A binder for this site on a bacterial carbohydrate-binding module family 25 domain-containing protein faced a mixed surface. Tryptophans and leucines lay among histidines, small polar residues and charges, while glycines left stretches of backbone exposed. The problem was to cover the nonpolar patches without burying polar groups unpaired.

Target sequence: MATVSFSSDWSHQQNGDIRSGERMRIEYATERLPHHRAERYGQRAWSILVHLRFHPSLQGGTGDVSSGACEVDVPANTSQIELWFHNTDHTGGSSWDSRYGQNYWLDVKTAG

Starting nanobody (VHH): EVQLVESGGGLVQAGGSLRLSCVASGITIKNPVLAWYRQPPGNERDWVATILLSKTYYADSVKGRFTVSRDNAKNTLYLQMNSLEPEDTATYYCWDYHDRIWGQGTLVTVSS

Predicted complex (target, then binder):
């Protein structure tokens, strides 16, 4: 399973080829988005999400990386993945890791 | 094109109920992150409720009175509003965190 790791030093690394029709793993150092760390009734009241857009279909996806990682499905008709990260306190507060709106772009290999 | 369209607003007496709908078109989101906001006349837009994957979150002012839900087959977000009060008077907007788009709004007026 291909893995893309977003590290605390603001770098990212890919291990393995991402392939359409397969799953991939996204690892995310949560200190990259430290701004919304609310607690309510002694419980965590914040999330960090990865948002994905699969090209060329423009199908969307969302994963929860609040624990540091998630797995997502890569649709069969995908040649590139556009992704970005979103930190929320569940009350409308938001911070974004999107490379100033450029987002992150990953190449996808097809089975055919 | 991607659009969010709210409906179901209107004039209602205090203590009454309304159900708002937000229909998304031009996109399909496997795990959407959607919210309701409201803007009282002459005021800023306030957060009301969020559906984040399978979890729901509410502003304190609406807990126990409002329920957010969705129907993925219809690509629709709902807000059930019960025990309406005059301070609930506002234009209600849906917000899509993934595509960062607002709907055009639906007006709710609660008379005393």
């Amino acid at each position: 399973m291909a893995t893309v790791s977003f590290s605390s030093d603001w770098s990212h690394q890919q291990n393995g080829d991402i392939r359409s029709g397969e799953r991939m793993r996204i690892e995310y150092a949560t200190e990259r988005l430290p701004h919304h760390r609310a607690e309510r009734y002694g419980q965590r009241a914040w999330s960090i999400l990865v948002h994905l857009r699969f090209h060329p279909s423009l199908q969307g996806g969302t994963g929860d990386v609040s624990s540091g990682a998630c797995e997502v499905d890569v649709p069969a008709n995908t040649s590139q993945i556009e992704l970005w990260f979103h930190n929320t306190d569940h009350t409308g507060g938001s911070s974004w890791d999107s490379r100033y709106g450029q987002n992150y772009w990953l190449d996808v290999k097809t089975a055919g | 094109e991607v659009q969010l369209v709210e409906s179901g607003g209107g004039l209602v007496q205090a203590g009454g109920s309304l159900r708002l709908s937000c229909v998304a078109s031009g996109i399909t989101i496997k795990n959407p992150v959607l919210a309701w906001y409201r803007q009282p006349p002459g005021n800023e837009r306030d957060w009301v409720a969020t559906i984040l994957l399978s979890k729901t979150y509410y502003a304190d002012s609406v807990k126990g009175r409002f329920t957010v839900s969705r129907d993925n087959a219809k690509n629709t977000l709902y807000l059930q509003m019960n025990s309406l009060e005059p301070e609930d008077t506002a234009t209600y907007y849906c917000w899509d965190y993934h595509d960062r788009i607002w709907g055009q709004g639906t007006l709710v007026t609660v008379s005393s």

All structures and binding outcomes here were computed, and none was measured. Residues are numbered sequentially along each chain, not by an antibody scheme. Each trial made swaps in the template, the best binder up to that point.

## Trial 1

I27L in CDR1 and R100W in CDR3 were together predicted to diminish binding. I27 had made no steady contact, whereas R100 had rested against target W96. The variant could not be placed reliably, so neither swap could be blamed, and the template was kept.

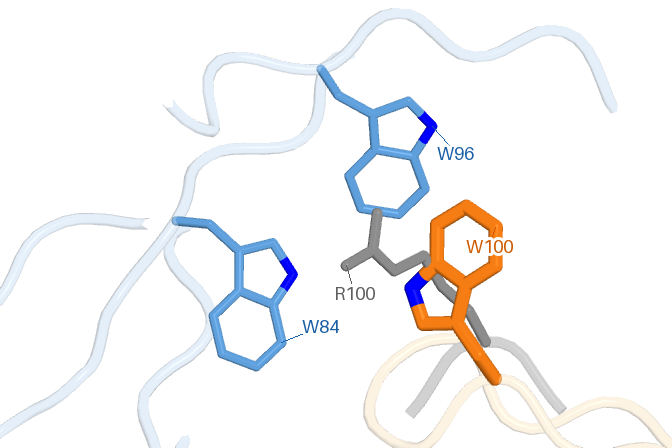
R100W beside target W84 and W96, with the old side chain gray, the new one orange and target residues blue. These views use one predicted model apiece and draw its polar contacts as dashes; the text follows the consensus of the predictions, so the two can differ.

## Trial 2

Pairing Y57L in CDR2 with H98I in CDR3 was predicted to be deleterious. Y57 had packed against target H90, while H98 had touched target H51 and W84 and hydrogen-bonded to the target backbone at L52 and G61. No dependable model emerged, but isoleucine's inability to form side-chain hydrogen bonds may have mattered. Both swaps were dropped.

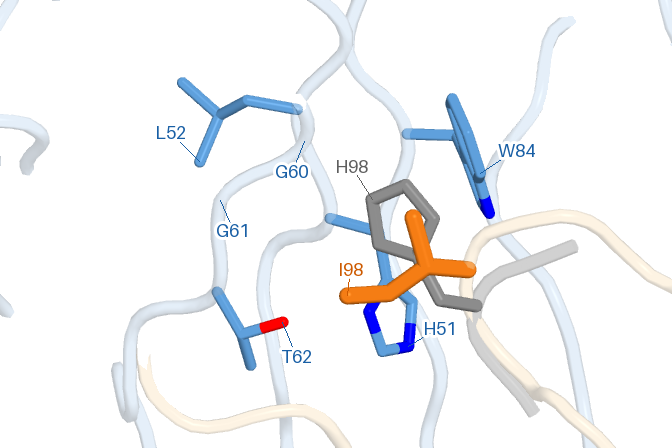
H98I near target H51, G61 and W84.

## Trial 3

I27L and P32Y in CDR1, with T50L in CDR2, were predicted to boost binding. None of the original residues had touched the target steadily, and L27 still did not. Y32, however, lay against target G60, whose lack of a side chain lets a ring approach the backbone, and L50 reached target H90. This added packing plausibly outweighed the lost contact between binder V33 and target L49. All three swaps entered the template.

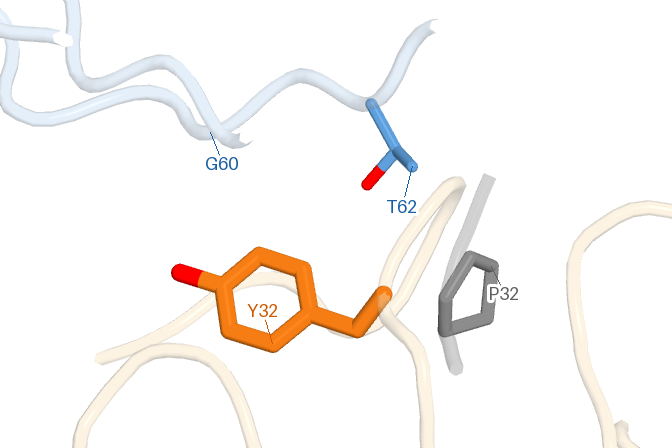
P32Y near target G60 and T62.

## Trial 4

The prediction for N31T in CDR1 with Y57N in CDR2 was diminished binding. T31 kept the hydrogen bond that N31 had made to target T62, as it came from the binder's backbone. N57 traded tyrosine's packing on target H90 for a hydrogen bond to that residue's backbone, perhaps a poor exchange for a broad ring. The template stood.

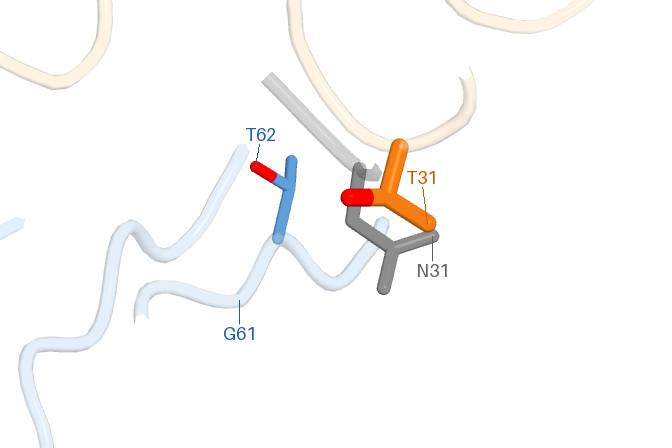
N31T near target G61 and T62.

## Trial 5

L52P in CDR2 and R100L in CDR3 were predicted to be strongly deleterious. They replaced the side chains that packed on target L49 and W96, respectively, and the resulting placement was uncertain. Proline could also have distorted CDR2. Neither swap was retained.

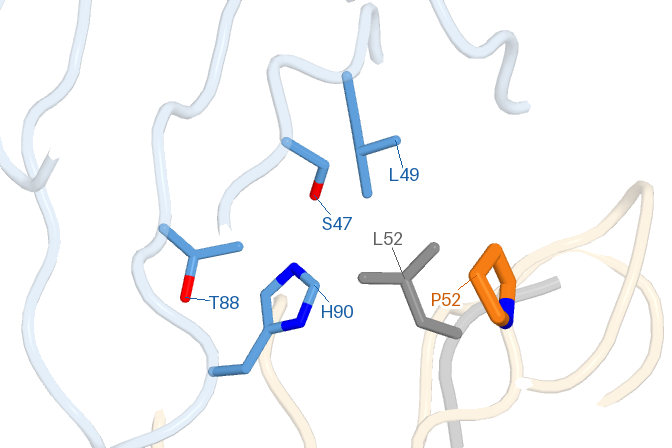
L52P near target S47, L49, T88 and H90.

## Trial 6

With Y32F in CDR1 and L52Y in CDR2, predicted binding diminished sharply. Phenylalanine preserved the ring that had covered target G60 but lacked its hydroxyl, and tyrosine added bulk where leucine had met target L49. Crowding was possible, though no trustworthy structure showed it. The template was unchanged.

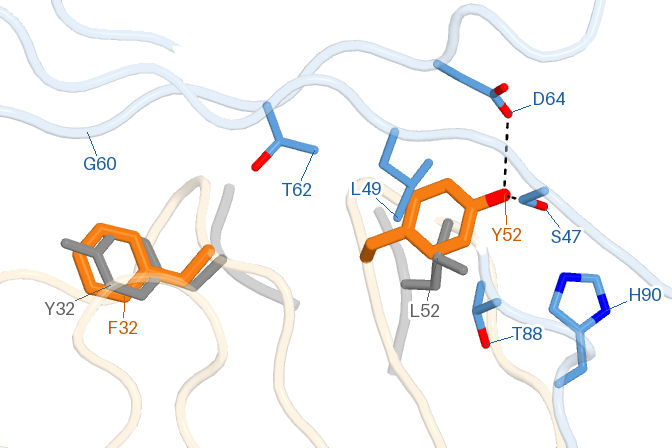
L52Y and Y32F near target L49, G60 and T62.

## Trial 7

L53F in CDR2 combined with H98N in CDR3 was predicted to be beneficial. F53 extended leucine's packing on target T62 to D64. In the template, H98 had hydrogen-bonded to target H51 and T62. N98 kept the T62 bond and the packing on H51, but exchanged the H51 bond for one to the target's G61 backbone. Its compact amide, both donor and acceptor, may have suited this polar spot. Binder Y32 also gained a hydrogen bond to the target's G60 backbone. The pair was adopted.

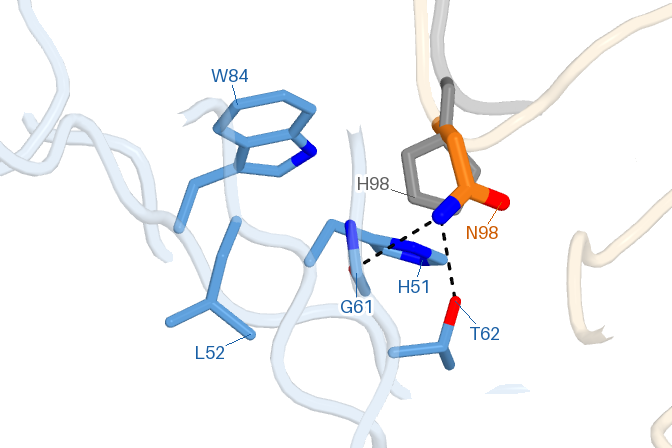
H98N near target H51, G61 and T62.

## Trial 8

Two CDR2 swaps, L52G and F53Y, were predicted to diminish binding greatly. Glycine removed the side chain that met target L49, and tyrosine added a hydroxyl to the ring lying on target T62 and D64. Lost nonpolar packing was a plausible cause, but the binding mode was unresolved. Both were discarded.

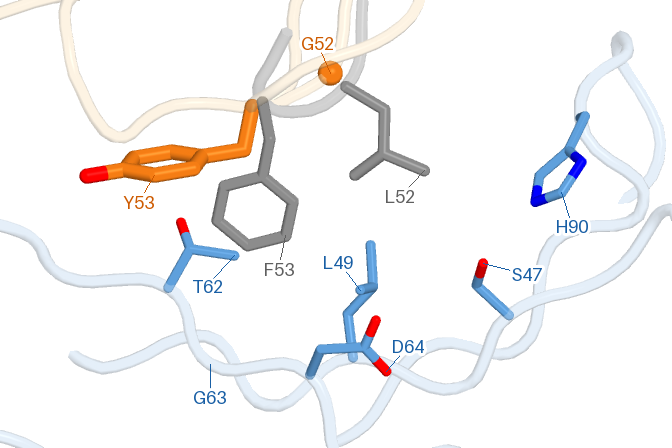
F53Y and L52G, laid onto the earlier design's pose, near target L49, T62 and D64.

## Trial 9

Y57S in CDR2 and Y97A in CDR3 were predicted to be highly deleterious. Y57 had covered target H90, and Y97 had packed on target H86 and W96. Such small replacements probably could not cover those rings, although no reliable complex was obtained. The template retained both tyrosines.

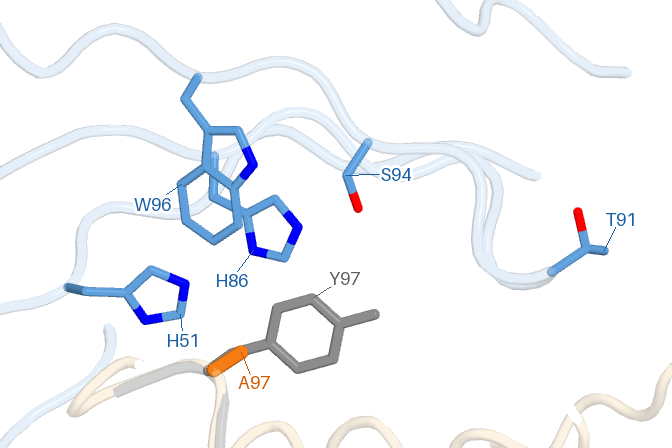
Y97A near target H51, H86 and W96.

## Trial 10

For L27V and T28L, neighbors in CDR1, the prediction was a large boost in binding. Previously without steady contacts, both positions now engaged target Q59, V27 by packing and L28 through a backbone hydrogen bond. Binder Y32 gained a hydrogen bond to Q59 too, suggesting that the loop had settled into a better fit. The gain came despite loss of the salt bridge between binder D99 and target R53. This variant became the template.

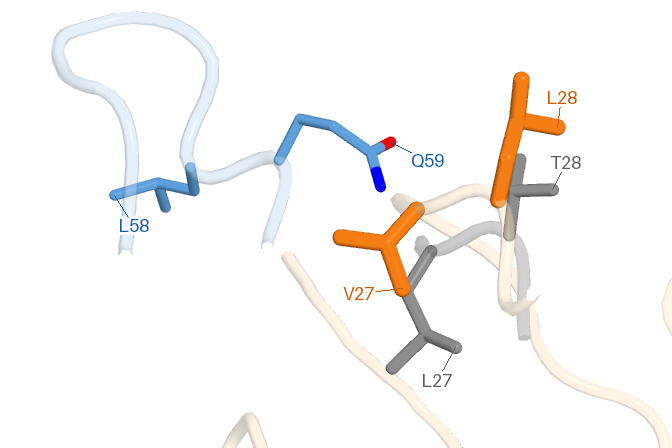
L27V and T28L near target L58 and Q59.

## Trial 11

F53M in CDR2 and R100W in CDR3 were jointly predicted to boost binding. F53 had spanned target T62, G63 and D64, whereas M53 touched only T62. R100 had by then packed on target W84, with its positive charge close to target R53. W100 removed that charge and packed on target W96. Relieved repulsion and aromatic contact could explain the gain, but R100W had also been part of the predicted loss in trial 1, so any benefit probably depended on context. Both swaps were carried forward.

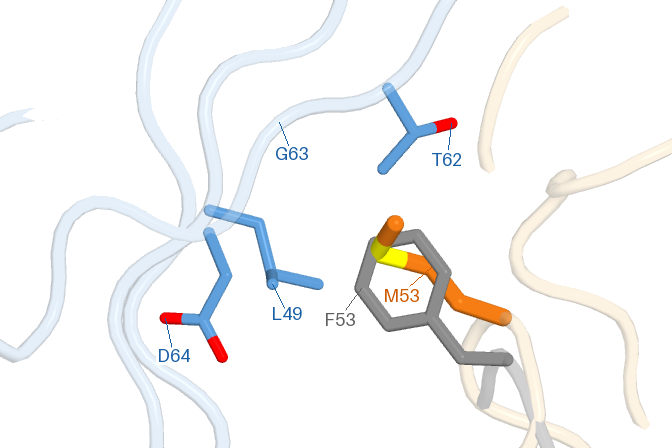
F53M near target T62, G63 and D64.

## Trial 12

Y32W in CDR1 with L52Y in CDR2 was predicted to diminish binding severely. Y32 had hydrogen-bonded to target Q59 and the G60 backbone while packing on G60, an arrangement that the larger tryptophan might not reproduce. Tyrosine again replaced the leucine facing target L49. With no credible placement, the effects could not be separated, and the template remained.

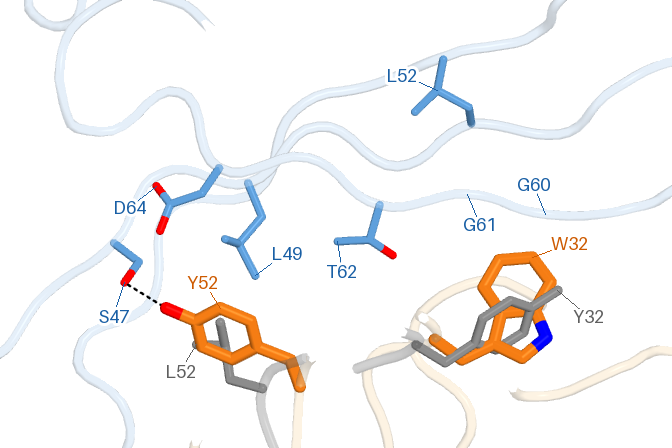
Y32W and L52Y near target L49, G60 and T62.

## Trial 13

A strongly deleterious effect was predicted for Y57R in CDR2 with D99E in CDR3. Arginine substituted a flexible, charged chain for the ring on target H90, while D99 had only grazed target R53 and L58. The model was too uncertain to show whether glutamate could restore a salt bridge. Neither swap was kept.

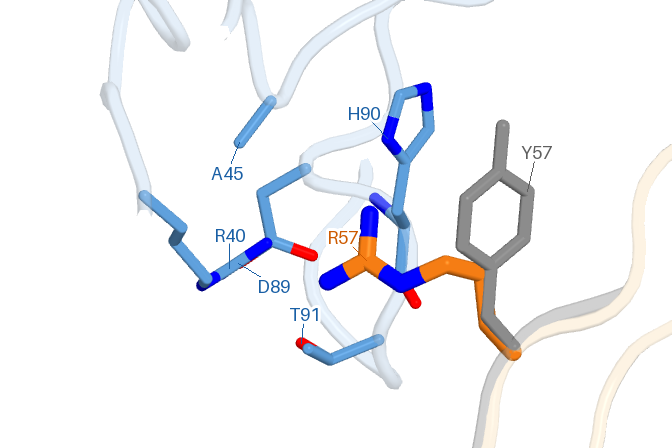
Y57R, laid onto the earlier design's pose, near target D89, H90 and T91.

## Trial 14

L52A in CDR2 and the CDR3 reversion W100R were predicted to diminish binding substantially. Alanine shortened the side chain meeting target L49, and arginine replaced the ring on target W96, possibly renewing repulsion with target R53. The variant found no well-defined position and was set aside.

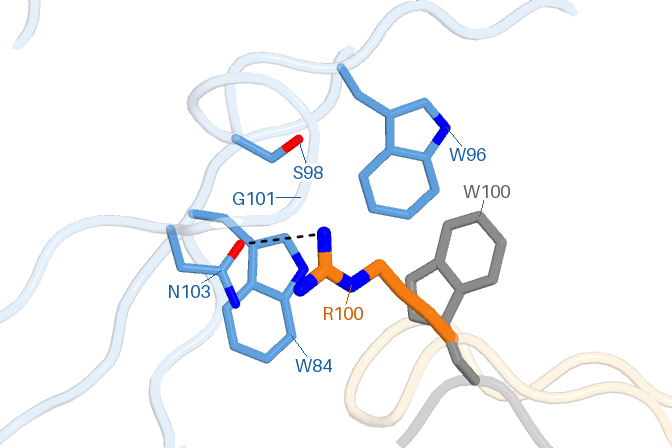
W100R near target W84 and W96.

## Trial 15

Together, L28I in CDR1 and N98K in CDR3 were predicted to be very deleterious. L28 had bonded to target Q59 through its backbone. N98 had formed hydrogen bonds with target H51, T62 and the G61 backbone, and through its own backbone with target R53. A long, charged lysine probably fitted this network poorly, though no firm structure confirmed it. The template was preserved.

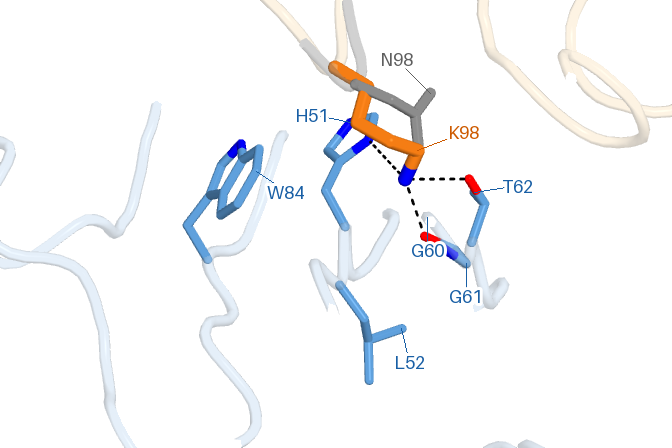
N98K near target H51, G61 and T62.

## Trial 16

L28Y in CDR1 with Y97L in CDR3 was predicted to diminish binding markedly. Y28 retained the backbone hydrogen bond to target Q59, but L97 only brushed target H86 and W96, where tyrosine had packed. That loss offered the likelier explanation, although it was not tested alone. The swaps were not adopted.

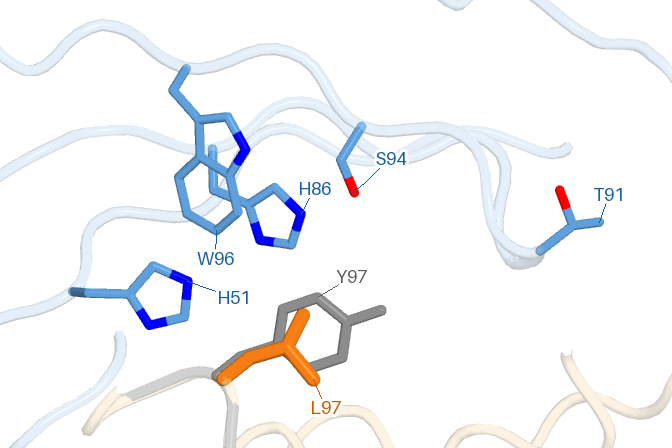
Y97L near target H86 and W96.

## The design and the site

The best design came from trial 11 and carried I27V, T28L, P32Y, T50L, L53M, H98N and R100W relative to the start. Its interface was modelled with confidence, and its predicted binding was greatly boosted.

Final nanobody: EVQLVESGGGLVQAGGSLRLSCVASGVLIKNYVLAWYRQPPGNERDWVALILMSKTYYADSVKGRFTVSRDNAKNTLYLQMNSLEPEDTATYYCWDYNDWIWGQGTLVTVSS

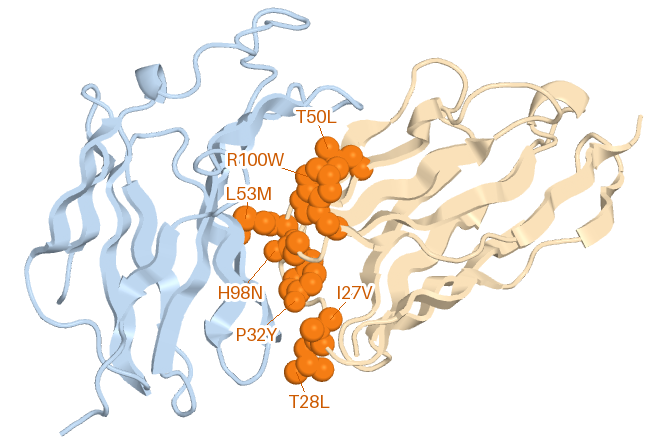
The whole final complex, with the target pale blue, the binder pale orange and side chains that differ from the start as orange spheres.

Because swaps were always combined, individual preferences remained inferences. Along the target strand from Q59 to T62, the predictions favored close packing with well-placed hydrogen bonds: binder V27, the L28 and N31 backbones, tyrosine at 32, methionine at 53 and a small, neutral amide at 98. Elsewhere they favored covering target rings, with binder Y97 on H86 and W96, binder W100 on W96, and binder L50, Y57 and framework W47 around H90. A medium-sized aliphatic side chain, leucine at binder position 52, appeared to suit target L49.

The predictions disfavored every variant that replaced binder L52, Y32, Y57 or Y97, or put isoleucine or lysine at 98. They also suggested avoiding positive charge near target R53, whereas a salt bridge to that residue appeared dispensable.